# A nanobody against the strands and loops of PqqD

Target, coenzyme PQQ synthesis protein D (PqqD) from Paenibacillaceae: MSNINCNSVVSRTPGVVTRKEENRKFIVYNPATDEIHLLQPVAHAILKLCEYSCEVDKLASIASEEIPALGCEEGKMAVWKLLERLEQRKLVTISN

Starting nanobody (VHH): QVQLVESGGGLVQAGGSLRLSCAASGYTVSSYLNGWYRQAPGKERELVAGIGGRRGSTYYADSVKGRFTISRDNAKNTVYLQMNSLKPEDTAVYYCAALEANPNFRQYWGQGTQVTVSS

Here is the predicted structure of the unmutated complex.
């Protein structure tokens, strides 16, 4: 379990590519691991926001405004959980 | 010119097995991402299994894990889908696909092969 906090910095793994599938999911390829993943639209939207490095609290705020499905205060916790899953798949890097 | 030709589909009883083949030309299967998609009647096309070009890492949809195996034969430039323990829910047209493993991420399709699983 990663030790994500408000000041943690998130960066998208270089070279990761995505394509929208017909069933609203996104196929994602990570050339560093040579692994294929499927992401739900919310996870993909967060991955796209990670294109630039930023602190987790700023990312959560932007995601809550830009991604309607996230919405309220609980949306920030959903962002943290999604970032953890993206890190586990090596699609982002989180540093403290 | 990328071409993908599927074969091996057919009618099979539940619990049976089929092996689908995808003969590829115009590219080397070990340098692209290769996958099998399926489209059931009234549903959208979905990725069933994929295999990475460089290391051959595999992906499986949850609905087929443990039953389906994707593989490739680089010498024959062919991708396979071994389908075991088939269920009526697996009935679909199965498509071979190739994806460029670069930022273009362009996708190429075969013509499809019908798989029908009877009760």
């Amino acid at each position: 379990m990663s030790n994500i906090n408000c000041n943690s910095v998130v960066s998208r793994t270089p070279g990761v590519v995505t394509r929208k599938e017909e069933n609203r999911k996104f196929i994602v390829y990570n050339p560093a691991t040579d692994e294929i993943h499927l992401l739900q639209p919310v996870a993909h939207a967060i991955l796209k926001l990670c294109e630039y490095s930023c602190e987790v609290d700023k990312l959560a705020s932007i995601a809550s405004e830009e991604i309607p499905a996230l919405g309220c205060e609980e949306g920030k916790m959903a962002v943290w959980k999604l970032l953890e899953r993206l890190e586990q798949r090596k699609l982002v890097t989180i540093s403290n | 010119q990328v071409q993908l030709v599927e074969s091996g589909g057919g009618l099979v009883q539940a619990g049976g097995s089929l092996r689908l083949s995808c003969a590829a030309s115009g590219y080397t299967v070990s340098s692209y991402l290769n996958g099998w998609y399926r489209q059931a009647p009234g549903k959208e096309r979905e990725l069933v299994a994929g295999i990475g070009g460089r290391r051959g890492s595999t992906y499986y949809a949850d609905s087929v894990k443990g039953r389906f195996t994707i593989s490739r034969d680089n010498a024959k430039n062919t991708v396979y889908l071994q389908m075991n323990s088939l269920k009526p829910e697996d009935t679909a047209v199965y498509y071979c696909a190739a994806l460029e493993a670069n930022p273009n991420f362009r996708q190429y399709w075969g013509q499809g092969t019908q798989v029908t699983v009877s009760s």

Residues are numbered sequentially along each chain, without an antibody numbering scheme. The site on PqqD comprised strand residues Val17 to Glu21, Ile27, Tyr29, Asp34 to Ile36 and Leu38, along with loop residues Glu22, Asn23 and Pro31 to Thr33. The nanobody's CDR2 lay along target Asp34 to Leu38, CDR1 met Tyr29, CDR3 covered Val17 to Arg19, Ile27 and Tyr29, and the framework reached Glu21 to Asn23 and Leu38.

Structures and outcomes were computed, not measured, with binding changes reflecting how a structure prediction model rated each interface. Every variant was made by mutating the best nanobody so far, called the reference.

## CDR2 along target Asp34 to Leu38

Gly52Asn, in CDR2, ranked far lower than the starting design. The glycine had only grazed target Asp34 and Ile36, and with asparagine the complex could not be modelled reliably. There may have been little room for a side chain beside the strand.

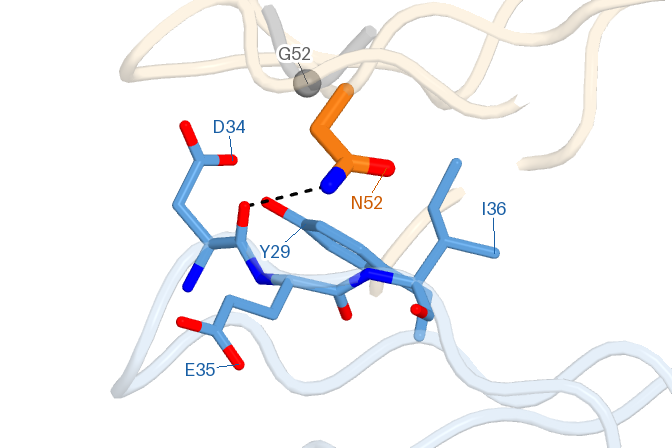
Gly52Asn is shown near target Tyr29, Asp34, Glu35 and Ile36, with the old residue in gray, the new one in orange and the target's residues in blue. The close-ups each come from a single predicted structure, whose polar contacts are dashed; a bond that most other predictions lack is treated as absent in the text.

Tyr59His was predicted to be strongly deleterious. The tyrosine had rested on target Ile36 and Leu38, whereas the variant had no dependable placement. A smaller, more polar ring probably suited these aliphatic side chains poorly.

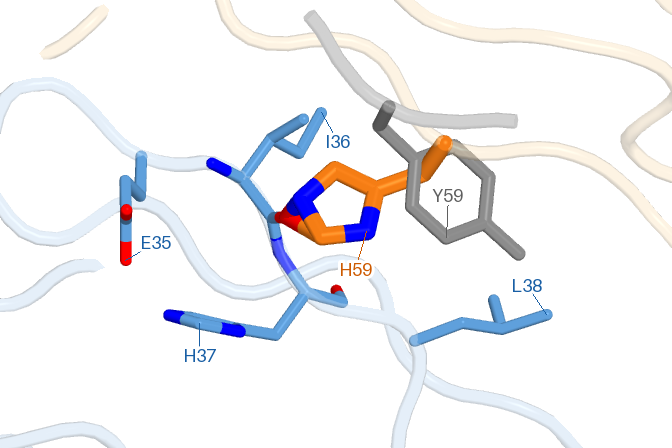
Tyr59His is shown with target Glu35, Ile36, His37 and Leu38.

Gly52Lys, Arg55Ser and Tyr59Ser together underperformed badly in silico. Binder Arg55 had lain against target Asp34 and hydrogen-bonded to it through the backbone, while Gly52 and Tyr59 bordered the same strand. No convincing complex emerged, and the loss could not be assigned to one mutation.

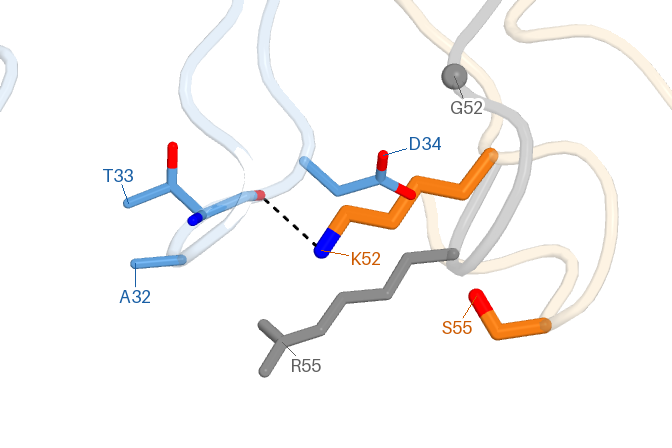
Arg55Ser and Gly52Lys are shown beside target Ala32, Thr33 and Asp34.

Ser57Arg ranked higher and became the reference. The serine had touched target Glu35; the arginine lay against both Asp34 and Glu35 and formed a salt bridge with Glu35. A long, positive side chain plausibly complemented this acidic pair well enough to outweigh the loss of packing between binder Arg54 and target Asp34.

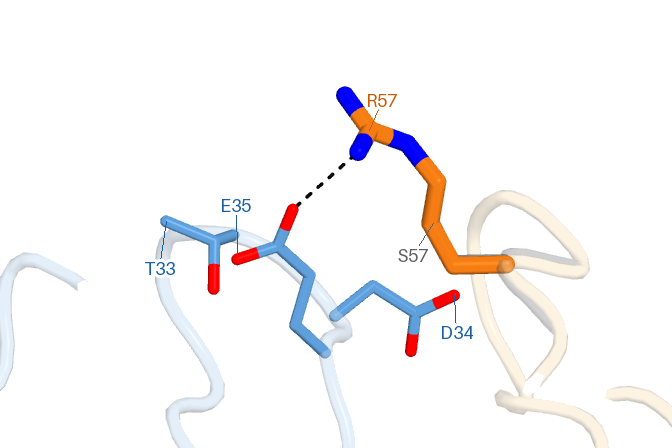
Ser57Arg is shown with target Thr33, Asp34 and Glu35.

## CDR2 and CDR3 on either side of target Tyr29

The variant combining Arg54Gly, Arg55Ser and Leu99Ile was expected to be a much weaker binder. In the reference, both arginines made backbone hydrogen bonds to target Asp34, Arg54 also bonded to the backbone of target Pro31 and Ala32, and Leu99 in CDR3 touched target Ile27. The variant's position was uncertain. A more flexible CDR2 was one possible cause, although the altered branching at position 99 could also have mattered.

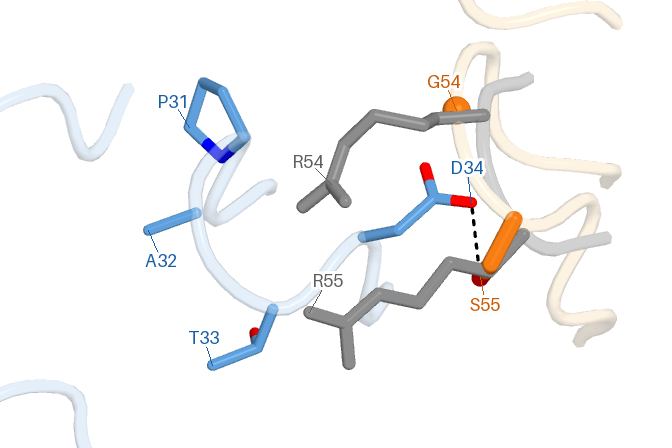
Arg54Gly and Arg55Ser are shown with target Pro31, Ala32, Thr33 and Asp34.

Asn104Asp, in CDR3, underperformed the reference in silico. The asparagine had brushed target Arg19, but the aspartate held no steady contact despite its complementary charge. Elsewhere, gains such as a hydrogen bond from binder Gln107 to target Arg19 came with losses, including the packing of framework Arg45 and Leu47 against target Glu22 and Leu38. These mixed shifts offered no clear explanation.

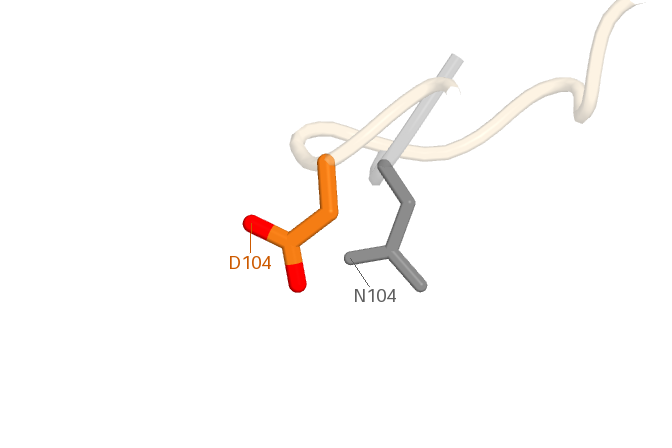
Asn104Asp is shown with no target residue close enough to be drawn.

Gly52Arg ranked far below the reference. A long, charged side chain replaced the glycine next to target Asp34 and Ile36, and no reliable binding arrangement was found. Any attraction to Asp34 apparently failed to offset the likely crowding.

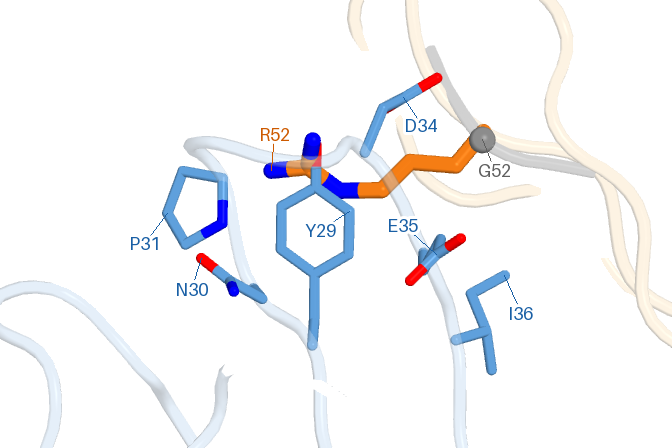
Gly52Arg, laid onto the earlier design's pose, is shown among target Tyr29 to Pro31 and Asp34 to Ile36.

Pairing Gly56Tyr with Phe105Asp was predicted to be highly deleterious. Binder Gly56 had made a backbone hydrogen bond to target Asp34, while Phe105 had spread across target Val17, Thr18, Arg19, Ile27 and Tyr29. The variant could not be placed with confidence. Trading that broad aromatic contact for a small charged group seemed costly, but the new bulk in CDR2 may have contributed.

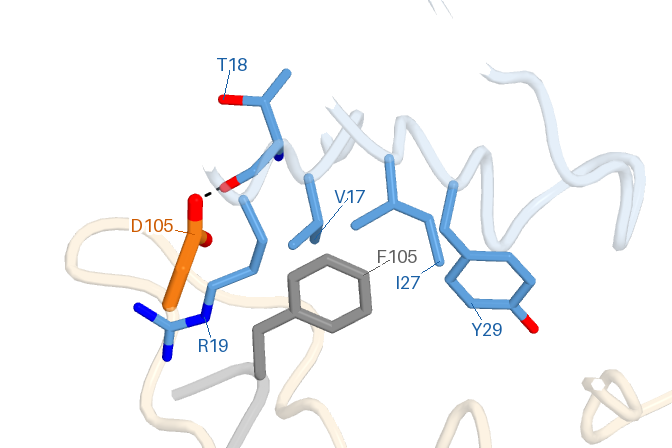
Phe105Asp is shown with target Val17, Thr18, Arg19, Ile27 and Tyr29.

Gly52Pro underperformed by a wide margin in silico. Proline pressed against target Asp34 and Ile36, which glycine had hardly reached, yet the backbone hydrogen bond from binder Gly53 to Asp34 disappeared. Binder Arg54 also lost its bond to target Ala32, and Arg57 its packing against Asp34. The rigid ring probably distorted the loop at its neighbours' expense.

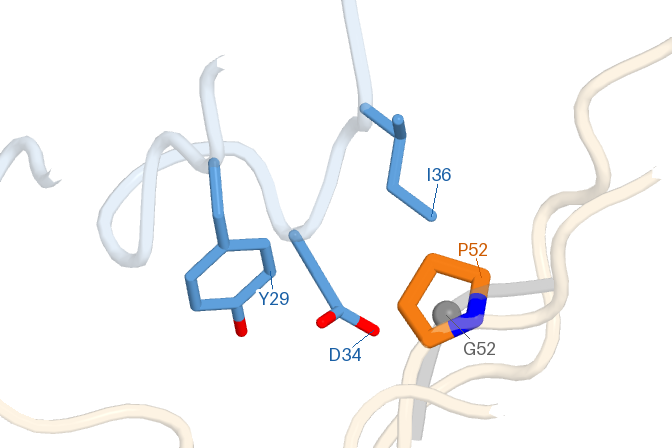
Gly52Pro is shown beside target Tyr29, Asp34 and Ile36.

With Arg54Asn, Tyr59Phe and Phe105Lys, the nanobody ranked lower. Asn54 kept hydrogen bonds to target Pro31 and Asp34, though not Ala32, and Phe59 still covered target Ile36 and Leu38. Lys105, however, touched only target Val17, giving up the ring's other contacts and the backbone bond to Arg19. That made position 105 the likeliest cause, although no variant isolated it.

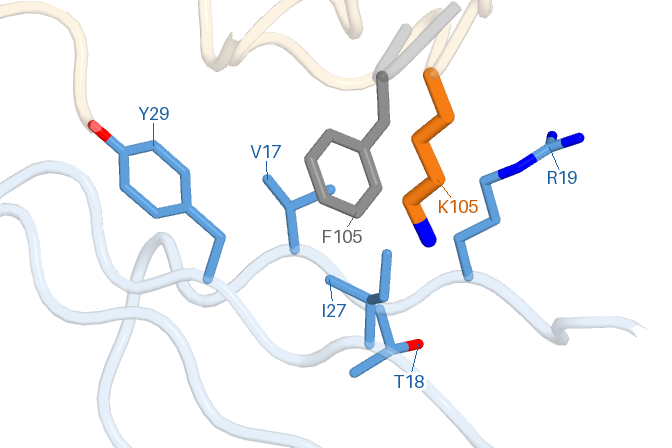
Phe105Lys is shown with target Val17, Thr18, Arg19, Ile27 and Tyr29.

Ala101Ile was expected to weaken binding. Isoleucine settled against target Tyr29, which alanine had only skimmed in the reference, but binder Phe105 lost contact with target Ile27, and framework Glu44 and Leu47 lost target Glu22 and Leu38. The branched side chain may have improved one local fit while nudging the wider interface out of place.

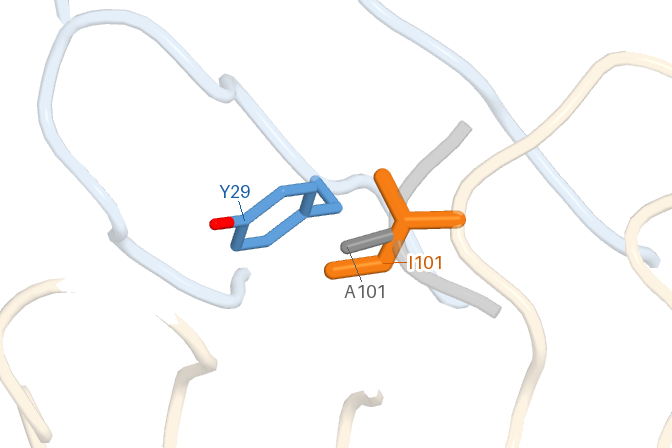
Ala101Ile is shown next to target Tyr29.

Tyr59Glu ranked far lower than the reference. It put a carboxylate where the ring had covered target Ile36 and Leu38, and the modelled complex became unreliable. As with histidine, the result suggested that this patch needed a largely nonpolar partner.

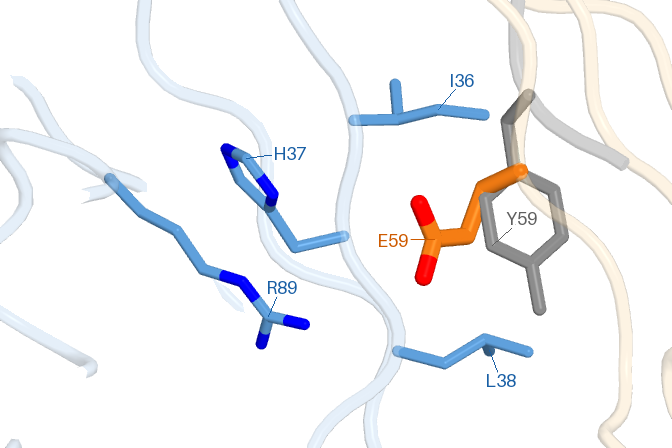
Tyr59Glu is shown with target Ile36, His37, Leu38 and Arg89.

Gly52His with Asn102Tyr was predicted to be severely deleterious. Both original residues had made only glancing contacts, Gly52 with target Asp34 and Ile36 and Asn102 with target Val17, and the variant found no trustworthy position. Earlier results at position 52 pointed to the histidine, leaving the tyrosine's effect unknown.

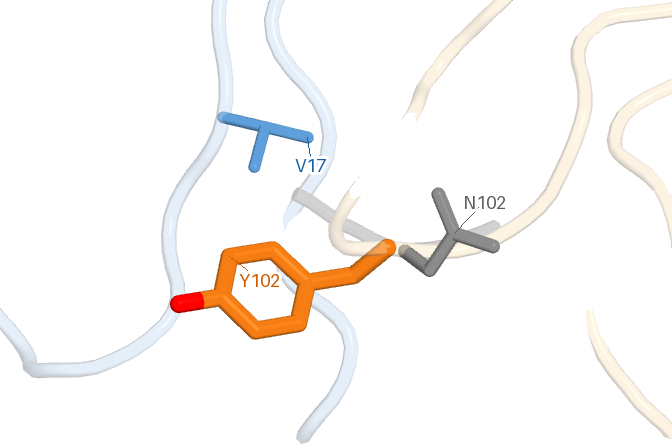
Asn102Tyr, laid onto the earlier design's pose, is shown near target Val17.

Ile51Val and Tyr59Ser together greatly underperformed in silico. Binder Ile51 had scarcely met target Ile36, whereas Tyr59 had covered both Ile36 and Leu38. Loss of the ring was the more plausible cause, but the complex was too uncertain to inspect and the mutations were not separated.

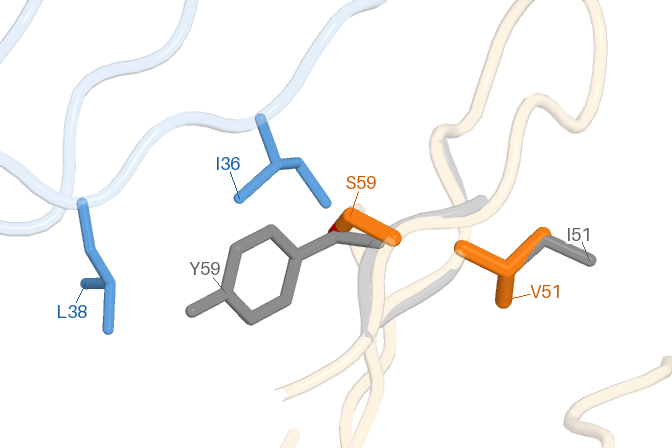
Tyr59Ser and Ile51Val, laid onto the earlier design's pose, are shown with target Ile36 and Leu38.

## CDR1 and CDR2 at target Tyr29

Leu33Val with Gly53Ile outperformed the reference in silico, and both were carried forward alongside Ser57Arg. In CDR1, valine preserved the leucine's contacts with target Tyr29 and Ile36. In CDR2, isoleucine kept the glycine's backbone bond to target Asp34 and added packing against Tyr29. Binder Leu47 and Ala101 also gained contacts with target Ile27 and Tyr29, respectively. Fuller nonpolar coverage of the tyrosine probably helped, though neither mutation was tested alone.

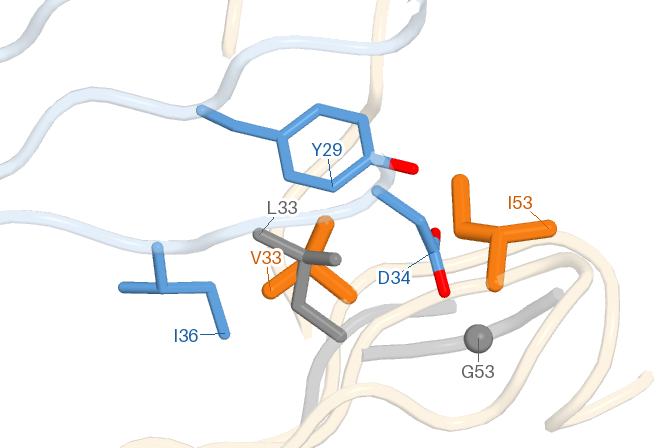
Leu33Val and Gly53Ile are shown with target Tyr29, Asp34 and Ile36.

## CDR3 along target Arg19 to Glu21

The combination of Leu99Phe, Asn104Asp and Gln107Arg was predicted to be beneficial and became the reference. Phe99 maintained the contact with target Ile27, and Asp104 made a backbone hydrogen bond to target Arg19, which asparagine had merely brushed. Arg107 lay against Arg19 as glutamine had, while adding a hydrogen bond to the backbone of target Lys20 and a salt bridge with Glu21. Binder Ala101 lost its packing against target Tyr29.

The arginine's new bonds offered a plausible explanation, but the gain belonged to the set. Asn104Asp had ranked lower alone, so it was either helpful in this new context or carried by its companions.

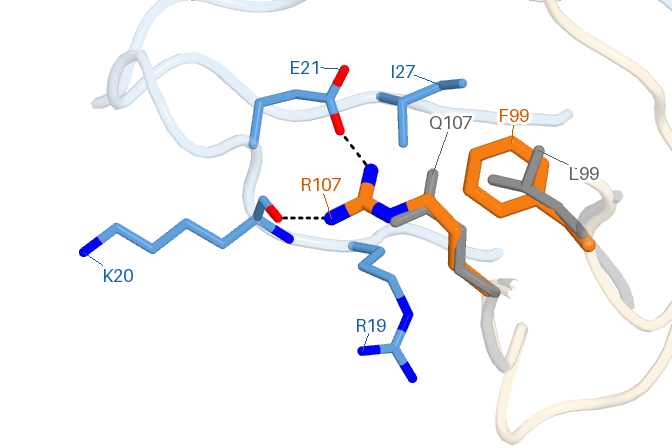
Gln107Arg and Leu99Phe are shown with target Arg19, Lys20, Glu21 and Ile27.

## The whole interface

The best design carried Leu33Val, Gly53Ile, Ser57Arg, Leu99Phe, Asn104Asp and Gln107Arg. It ranked far higher than the start, and its interface was predicted with moderate confidence.

Final nanobody: QVQLVESGGGLVQAGGSLRLSCAASGYTVSSYVNGWYRQAPGKERELVAGIGIRRGRTYYADSVKGRFTISRDNAKNTVYLQMNSLKPEDTAVYYCAAFEANPDFRRYWGQGTQVTVSS

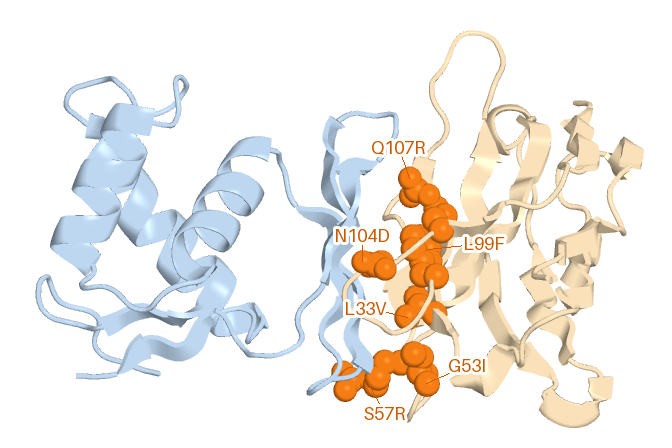
The whole final complex is shown with the target in pale blue, the binder in pale orange and the side chains that differ from the start as orange spheres.

The predictions favored a binder whose CDR2 backbone, from positions 53 to 57, hydrogen-bonded to target Asp34, with glycine kept at 52. Around this anchor they favored nonpolar coverage: tyrosine at 59 over target Ile36 and Leu38, phenylalanine at 105 across target Val17 to Arg19 and Tyr29, aliphatic side chains at 33 and 53 against Tyr29, and a hydrophobic residue at 99 on Ile27. Arginines at binder positions 57 and 107 complemented target Glu35 and Glu21, with the evidence most direct for 57.

The changes to avoid, by these predictions, were replacing binder Gly52, placing small or polar side chains at 59, and adding branched bulk at 101. Charged replacements for Phe105 also looked unfavorable, although they were tried only alongside other mutations.